Nanobody mutations at the surface of a WYL domain-containing protein

The target is a WYL domain-containing protein from Nocardia cyriacigeorgica, and the site is a surface made mostly of strands, with adjoining loop and helix residues.

Target sequence: MAFAALAACGDKPGAEPTKRLAEPHRLVAAGTRWYLIAFDNDRGDWRTFRLDRITTVHRTGVRVPARELPDGMNAAAWLTRSPRRTAGVRQARVLLHEPLTHAQHRLSAHQGILEPADDNTCLLTTYPDTPEYLAAQLAVLPIPYTLLDPPELAPLLRRLAERAMAALPDDH

The binder is a 116-residue nanobody that starts as: EVQLVESGGGLVQAGGSLRLSCAASGSISDVVMMGWYRQAPGKQRVVVASITTSGKKYYSNSVKGRFTISRDNAKNTVYLQMNSLKPEDTAVYYCWLHLRGRPAYWGQGTQVTVSS

Computed backbone of the complex, before any changes:
């Protein structure tokens, strides 16, 4: 048995919060964030909301039958399976130009999951977050890397680098 | 220094296929990855597909299942087989290469135009 709730959410900085009628399902911790997985009654589909962007919650008092995630999927698997199905979040994948054994000692566990690739490279998959946060996280990585996906991070990284350079005086 | 020469672009109707090639030459020890970016008119350059030296392949979602990247290590050449082409695939396609810990090297680009 689950409760329907009305929540006000701030999807983007500076925007008016959007009210949503949803059925809460699970709270999931991933990376530095907490997420609410809920069925969005206004959209008729599953959504993932960042907990820190929910500004108010109003419990309607209406009880509804519990829903299951698609394919019997648990909440953690839902959160990480496809970031594009999750409102406002993405996962980045980058090829680090160092072996897994070296990268493990230079990165914190909160930055994502490391997997071997070639002998001298490894794959970092970030936890889900907004594209803007991911671009900042990637910009400060202490290891040279190649962006693999998603493609929309490339212009964000480019803009970050341009702003950083513009903040410096000329070298004359 | 590294040089990249792309070929294989052209005009094709929607649903058609093209195969791009990119040959790398010069000081190419320590290659960690090669791949393709594309730049549509009025847009910034974005990643399409990448391949490691061992042959692990990565695709953007917009091309997954339609494009296949491959490489010939002996020739230091990377290929992009583009099937089921759509008008939104119209772009200049750039070959690129990363040496370990160095900024990317870029080719001159090859135009791909997909007509409806």
């Amino acid at each position: 048995m689950a409760f329907a709730a009305l929540a006000a959410c701030g999807d983007k900085p500076g925007a008016e919060p959007t009210k949503r009628l949803a059925e809460p399902h699970r709270l999931v911790a991933a990376g530095t964030r907490w997420y609410l997985i809920a069925f969005d009654n206004d959209r008729g589909d599953w959504r993932t909301f960042r907990l820190d962007r929910i500004t108010t919650v109003h419990r309607t008092g209406v009880r509804v039958p519990a829903r299951e995630l698609p394919d019997g999927m648990n909440a953690a698997a839902w959160l990480t399976r496809s970031p594009r199905r999750t409102a406002g979040v993405r996962q980045a994948r980058v090829l680090l130009h160092e072996p897994l054994t070296h990268a493990q000692h230079r990165l914190s566990a909160h930055q994502g999951i490391l997997e071997p690739a070639d002998d001298n490279t490894c794959l970092l998959t970030t936890y889900p977050d907004t594209p803007e946060y991911l671009a900042a996280q990637l910009a400060v990585l202490p290891i040279p890397y190649t962006l693999l996906d998603p493609p929309e991070l490339a212009p964000l990284l480019r803009r970050l680098a341009e702003r950083a350079m513009a903040a410096l005086p000329d070298d004359h | 220094e590294v040089q990249l020469v792309e070929s294989g672009g052209g005009l094709v109707q929607a649903g058609g296929s093209l195969r791009l090639s990119c040959a790398a030459s010069g000081s190419i020890s320590d290659v960690v990855m090669m791949g393709w970016y594309r730049q549509a008119p009025g847009k910034q350059r974005v990643v399409v597909a990448s391949i490691t030296t061992s042959g692990k392949k990565y695709y953007s979602n917009s091309v997954k299942g339609r494009f296949t990247i491959s490489r010939d290590n002996a020739k230091n050449t990377v290929y992009l087989q583009m099937n089921s082409l759509k008008p939104e695939d119209t772009a200049v396609y750039y070959c690129w290469l990363h040496l370990r810990g160095r900024p990317a090297y870029w080719g001159q680009g090859t135009q791909v135009t997909v007509s409806s």

Numbering is sequential along each chain, not by an antibody scheme. The target's strands offer hydrophobic L95, L123 and L148 alongside polar R93, D118 and T146, with H97 in a loop and P151 in a helix. The nanobody meets them with its framework and its binding loops, CDR1, CDR2 and CDR3.

All structures and binding changes here are computed, not measured. Each step mutates the reference, the best nanobody so far.

Q: Step 1 makes V32Q and M33N in CDR1, Y58T in CDR2 and H98F in CDR3. V32 contacts target H97 and T121, M33 and Y58 rest on the target's leucines, and H98 hydrogen-bonds to target T146. My budget covers only variants predicted to improve binding. Does this qualify?

A: It doesn't; predicted binding goes down. The variant cannot be placed reliably, but smaller polar residues at 33 and 58 probably cover the leucines less well.

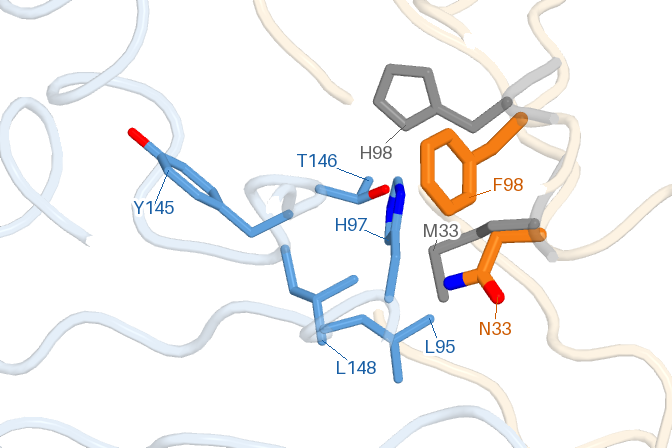
M33N and H98F are overlaid on the reference pose, old side chains gray and new ones orange, with target L95, H97, T146 and L148 in blue. These views use one predicted model apiece and draw its polar contacts as dashes; the description keeps to bonds found in a majority of the models.

Q: Step 2 makes S50N, T52V and Y59W in CDR2, plus L99I in CDR3. T52 contacts target L95 and hydrogen-bonds to target D118, while the others only graze the site. Could these mutations give a tighter hold?

A: No, the predicted hold is looser. New contacts are uncertain, though valine lacks the hydroxyl that bonds to target D118, which may contribute.

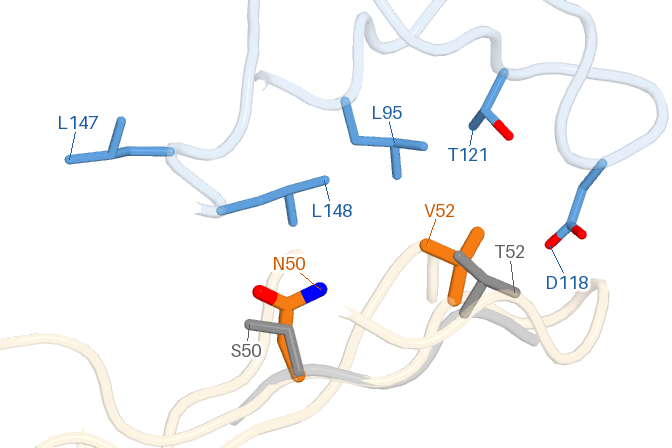
T52V and S50N are overlaid on the reference pose near target L95, D118 and L148.

Q: Step 3 makes M33I in CDR1, where methionine lies against target L95, T146 and L148. Will the target be bound less tightly?

A: No, it is predicted to be bound more tightly, and M33I joins the reference. I33 keeps target L95 and T146 but leaves L148, and binder Y58 gains contact with target R93. Binder residues 52 to 54 lose hydrogen bonds to target D118, so contacts alone do not explain the gain. The stiffer isoleucine may fit this patch with less loss of flexibility.

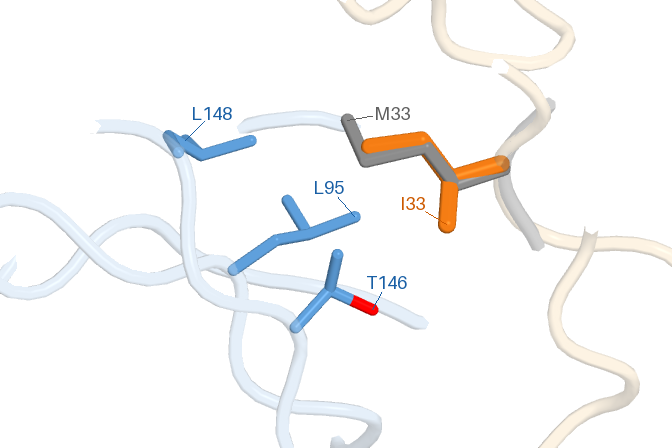
M33I is shown with target L95, T146 and L148.

Q: Step 4 combines S50W, T52W, S54Y and H98L. S50 brushes target L148, T52 contacts target L95, and S54 and H98 hydrogen-bond to target D118 and T146 respectively. Is binding lost?

A: Yes, predicted binding declines sharply, and no dependable pose emerges. Three large aromatics may crowd CDR2, and leucine cannot replace the hydrogen bond from H98.

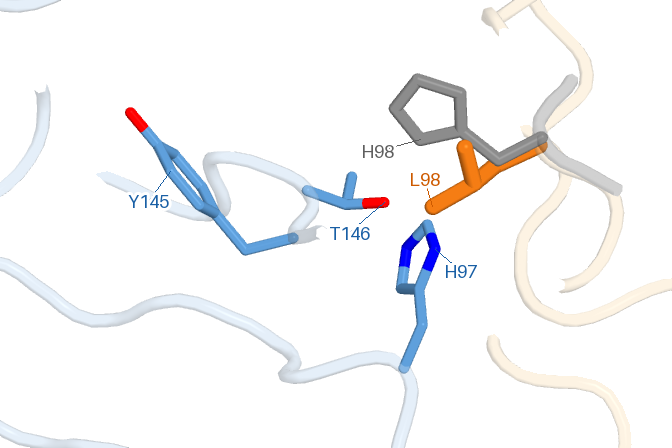
H98L is overlaid on the reference pose near target H97, Y145 and T146.

Q: Step 5 makes I33L, S50A, T53Y and, in CDR3, G101W. I33 contacts target L95 and T146, S50 and T53 skim the site, and the G101 backbone hydrogen-bonds to target H97. What verdict would you give?

A: Strongly unfavourable; computed binding goes far down. The interface is unresolved. Tryptophan may not fit where glycine sits, but no mutation can be singled out.

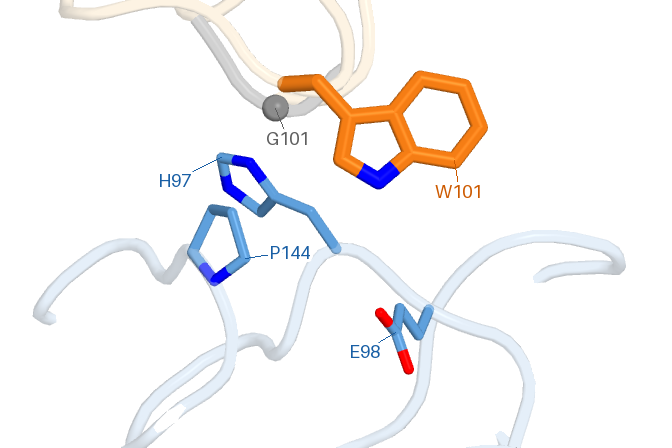
G101W is overlaid on the reference pose near target H97, E98 and P144.

Q: Step 6 makes V32I, Y58F, H98L and G101N. V32, H98 and G101 all meet target H97, H98 also bonds to target T146, and Y58 contacts target R93, L123 and L148. Does this earn a place in the budget?

A: It doesn't; predicted binding falls steeply, with no trustworthy placement. Losing the histidine's hydrogen bond is one possible cause, shared with steps 1 and 4.

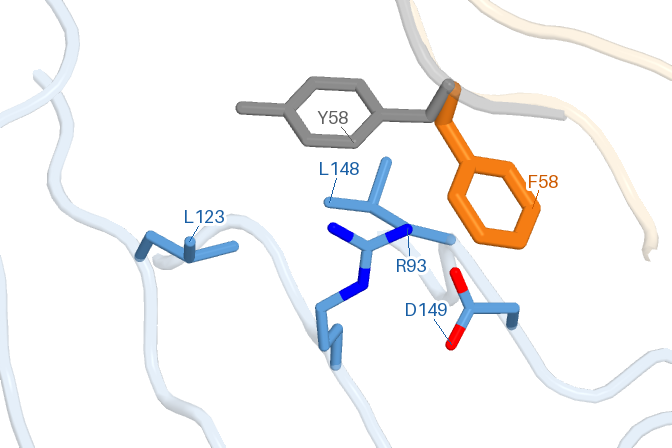
Y58F is overlaid on the reference pose near target R93, L123 and L148.

Q: Step 7 pairs V32I in CDR1 with T53R in CDR2. V32 contacts target H97 and T121, and T53 only just reaches target D118. Could the pair tighten the hold?

A: Yes, the modelled hold is tighter, and both enter the reference. I32 keeps target H97. T52 and the backbones of R53 and S54 now hydrogen-bond to target D118, although T52 leaves target L95. Binder R100 gains a bond to the backbone of target N120. The restored bonds around the aspartate may explain the gain, perhaps helped by arginine's positive charge, but the two mutations' effects cannot be separated.

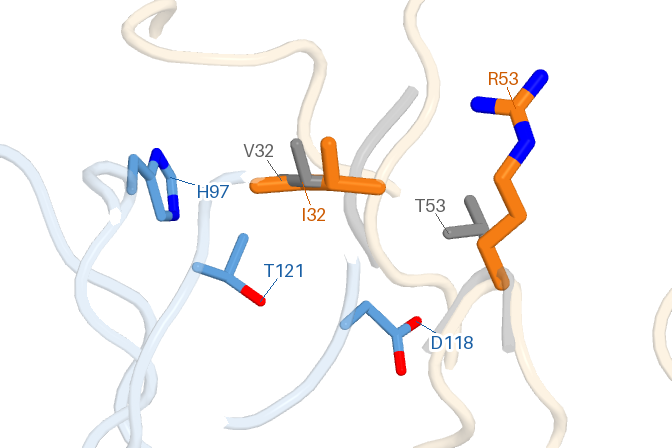
V32I and T53R are shown with target H97, D118 and T121.

Q: Step 8 makes K56T in CDR2, where lysine lightly brushes target P116, A117 and D118. Will the target be bound less tightly?

A: Yes, less tightly in the prediction. T56 finds no stable contact, and binder residues 52 to 54 lose hydrogen bonds to target D118. In this version of the loop, lysine may help keep its neighbours beside the aspartate.

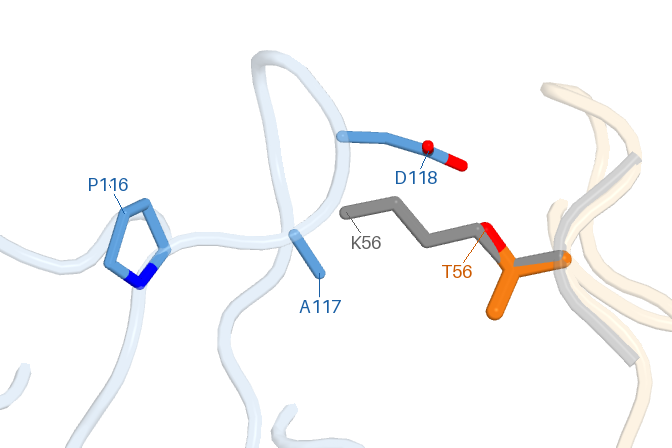
K56T is shown with target P116, A117 and D118.

Q: Step 9 makes I32H in CDR1, where isoleucine leans on target H97. Is binding lost?

A: Yes, predicted binding declines greatly. New contacts cannot be assigned, but this lone mutation suggests that a flat, polar ring is a poor substitute for a branched hydrocarbon here.

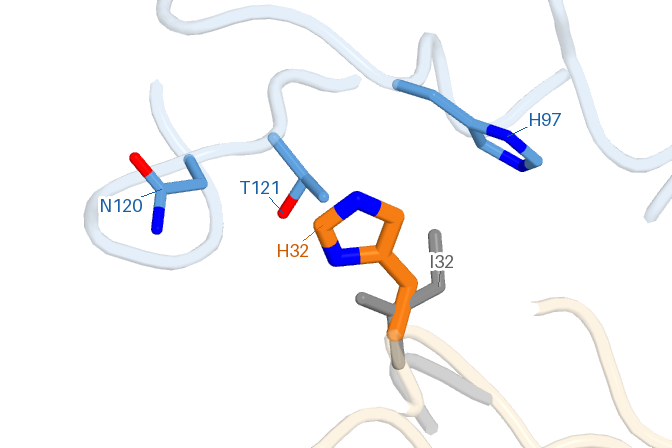
I32H is shown with target H97, N120 and T121.

Q: Step 10 makes S50T, S54G, K56T and Y58I, all in CDR2. S50 grazes target L148, K56 grazes target P116 to D118, S54 bonds to target D118 through side chain and backbone, and Y58 contacts target R93 and L148. What is your verdict?

A: Favourable; predicted binding goes up, and all four join the reference. The pose shifts. T56 now rests against target A117 and hydrogen-bonds to its backbone, and G54 keeps the backbone bond to target D118. I58 contacts target L148, which T50 only skims. In the framework, Y37 gains a bond to the backbone of target L147, V47 meets target D149, and Q44 trades target P155 and R158 for P151.

K56T lowers predicted binding on its own, so its effect seems to depend on its neighbours. Smaller residues at 54 and 58 may let the short threonine reach the target.

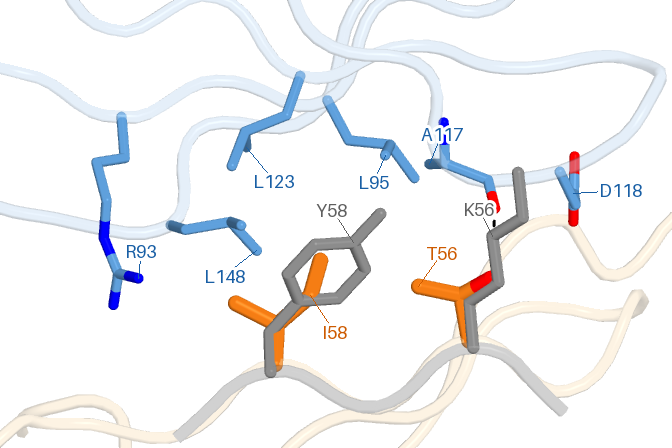
Y58I and K56T are shown near target R93, A117, D118 and L148, with the old binder overlaid on the new pose.

Q: Step 11 makes T50W in CDR2, where threonine has only slight contact with target L148. On a budget reserved for improvements, does it qualify?

A: It doesn't; computed binding drops a long way. W50 does press against target L148, but binder Y37 loses its bond to target L147, and Q44 and V46 leave target P151. The large ring probably wedges the framework away, costing more than it adds.

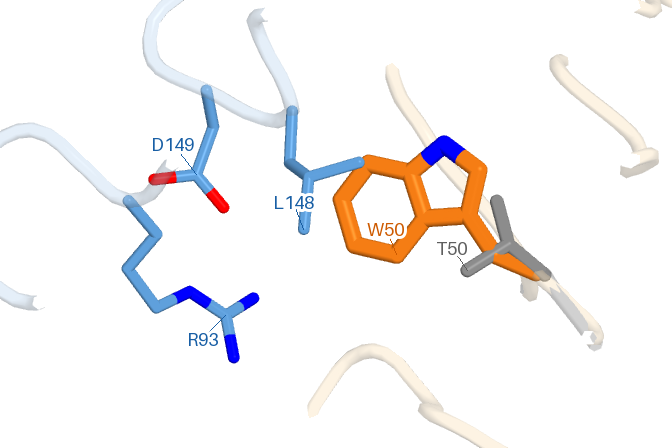
T50W is shown with target R93, L148 and D149.

Q: Step 12 makes D30G in CDR1 with R53T, G54L and I58Y in CDR2. D30 has no lasting contact, R53 now only brushes target D118, the G54 backbone bonds to that aspartate, and I58 contacts target L148. Could this give a tighter hold?

A: No, the predicted hold is much looser, and the pose is undetermined. Added bulk at 54 and 58 may undo the fit reached in step 10.

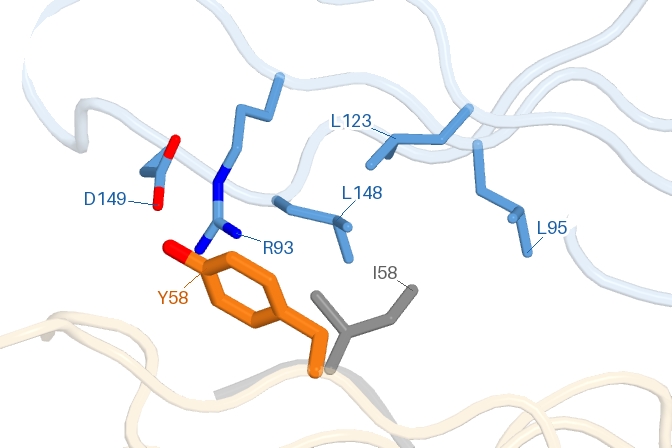
I58Y is overlaid on the reference pose near target R93, L123 and L148.

Q: Step 13 makes I33W, T56N, Y59D and R100Q across the three loops. I33 contacts target L95 and T146, T56 and R100 bond to the backbones of target A117 and H97 respectively, and the Y59 backbone bonds to target R93. Will the target be bound less tightly?

A: Yes, far less tightly by prediction. No credible complex results. Tryptophan may be too large at 33, and shorter side chains at 100 may not reach their partner.

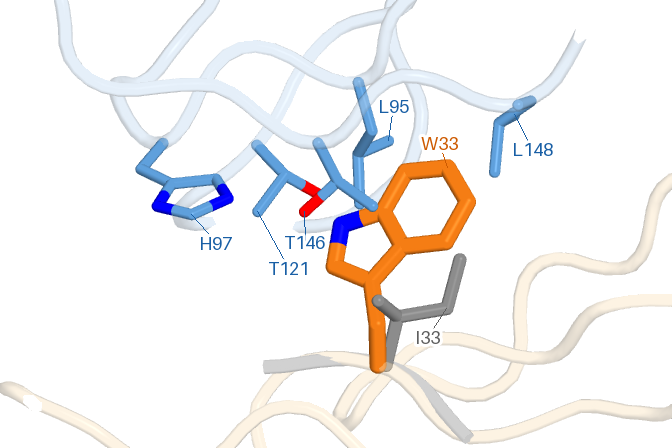
I33W is overlaid on the reference pose near target L95, H97 and T146.

Q: Step 14 makes T56K and I58F in CDR2. T56 touches and hydrogen-bonds to target A117, and I58 sits on target L148. Is binding lost?

A: Yes, modelled binding declines steeply, leaving the contacts unclear. Earlier references tolerate lysine at 56 and an aromatic at 58, so the need for compact residues may belong to the shifted pose.

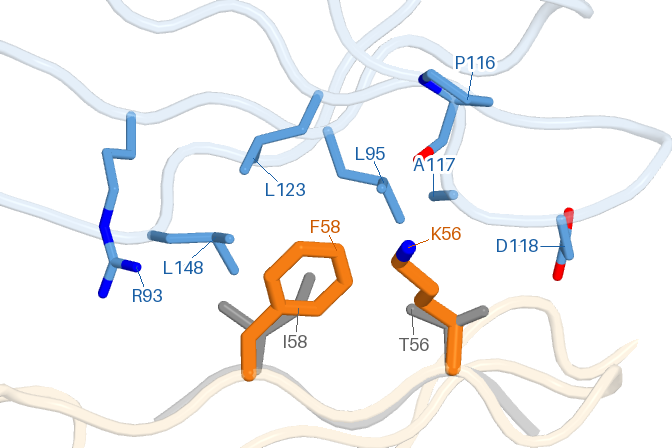
I58F and T56K are overlaid on the reference pose near target A117, D118 and L148.

Q: Step 15 makes T50S and Y59E in CDR2. T50 skims target L148, and the Y59 backbone hydrogen-bonds to target R93. What verdict does this get?

A: Unfavourable; predicted binding goes down. S50 still skims target L148, while E59 loses the bond and only grazes target R93. That loss may be the cause, and it shows that a nearby opposite charge does not guarantee a salt bridge.

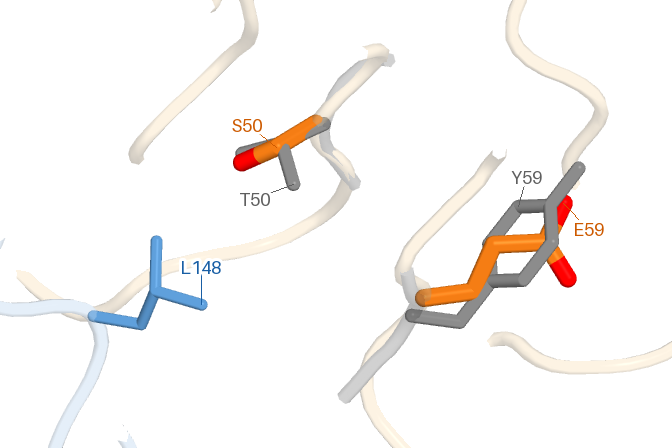
Y59E and T50S are shown with target L148.

Q: Step 16 makes I32T and I33K in CDR1. I32 contacts target H97, and I33 contacts target L95 and T146. Does the pair qualify for the budget?

A: It doesn't; expected binding falls sharply, without a settled pose. Both mutations add polarity, and burying a lysine's charge against target L95 would probably be costly.

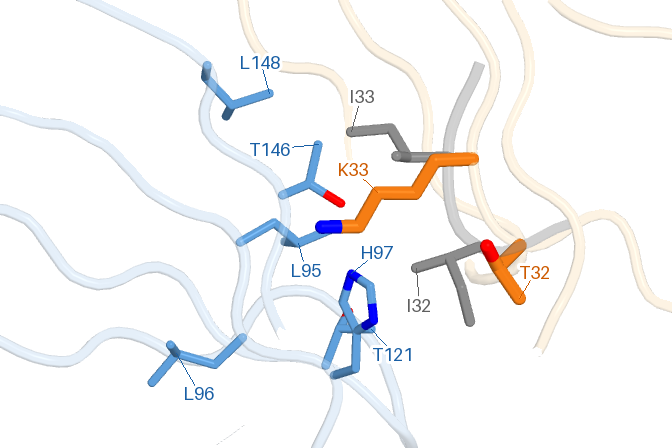
I33K and I32T are overlaid on the reference pose near target L95, H97 and T146.

Q: Step 17 makes I58Y and Y59S in CDR2 with H98Y and R100T in CDR3. I58 contacts target L148, while Y59, H98 and R100 hydrogen-bond to target R93, T146 and H97 respectively. Could the hold become tighter?

A: No, it is predicted to be far looser. The arrangement is uncertain, but the variant may both crowd position 58 and disrupt the hydrogen bonds from CDR3.

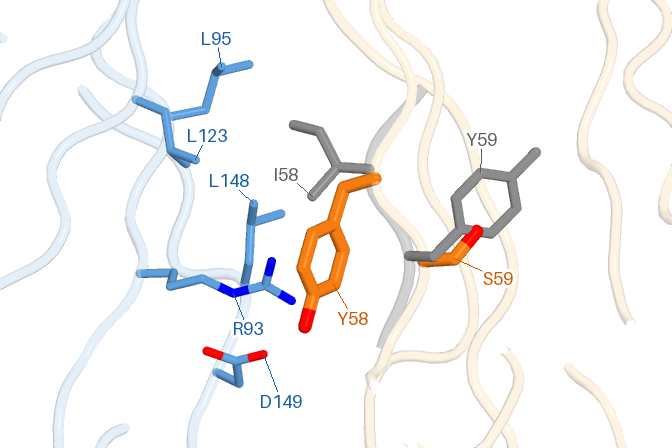
I58Y and Y59S are overlaid on the reference pose near target R93, L148 and D149.

Q: Step 18 makes T56P and I58D in CDR2. T56 bonds to the backbone of target A117, and I58 lies against target L148. Will the target be bound less tightly?

A: Yes, much less tightly in the model, which cannot position the variant reliably. Proline cannot donate a hydrogen bond and aspartate puts charge beside a leucine, so either could contribute.

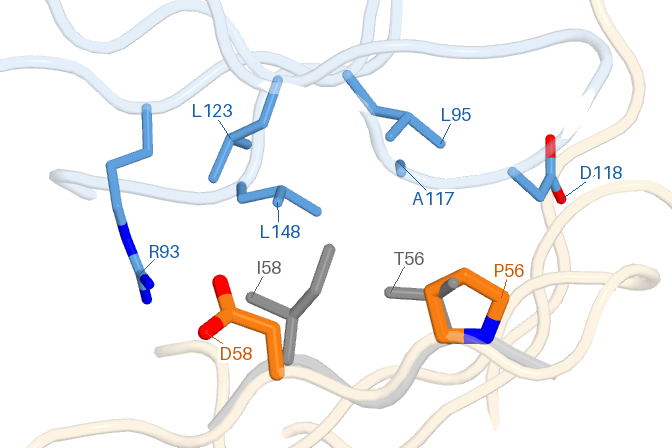
I58D and T56P are overlaid on the reference pose near target A117, D118 and L148.

The best design is the reference from step 10, carrying V32I, M33I, S50T, T53R, S54G, K56T and Y58I. It is predicted to bind far better than the start, with moderate confidence in the modelled interface.

Final sequence: EVQLVESGGGLVQAGGSLRLSCAASGSISDVIIMGWYRQAPGKQRVVVATITRGGTKIYSNSVKGRFTISRDNAKNTVYLQMNSLKPEDTAVYYCWLHLRGRPAYWGQGTQVTVSS

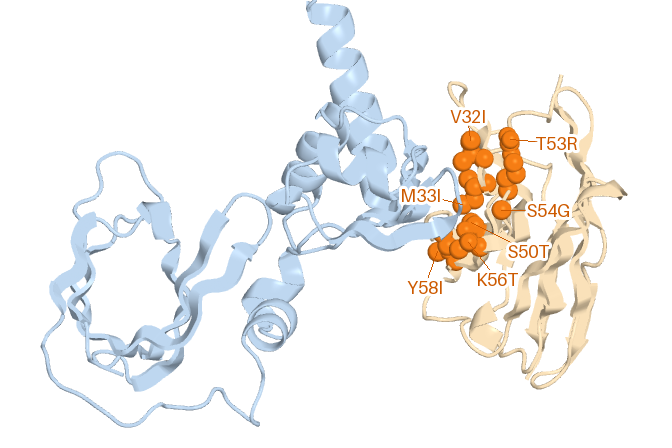
The final complex has the target in pale blue and the binder in pale orange, with side chains that differ from the start as orange spheres.

The predictions favour branched hydrophobic side chains at binder positions 32, 33 and 58, with isoleucines meeting target H97, L95 and L148 respectively. Single mutations support this at 32 and 33, while the evidence at 58 comes only from combinations.

Around these, they favour a compact, hydrogen-bonding CDR2: T52 and the G54 backbone at target D118, the Y59 backbone at target R93, and T56 at target A117, provided its accompanying CDR2 mutations are present. The best model also keeps W96 and H98 at target T146, R100 at target H97, and framework Y37, Q44, V46 and V47 along target L147 to P151.

The predictions argue most directly against tryptophan at 50 and histidine at 32. Combined mutations also caution against charged, polar or newly added aromatic residues at 33 and 58, and against replacing Y59 or H98.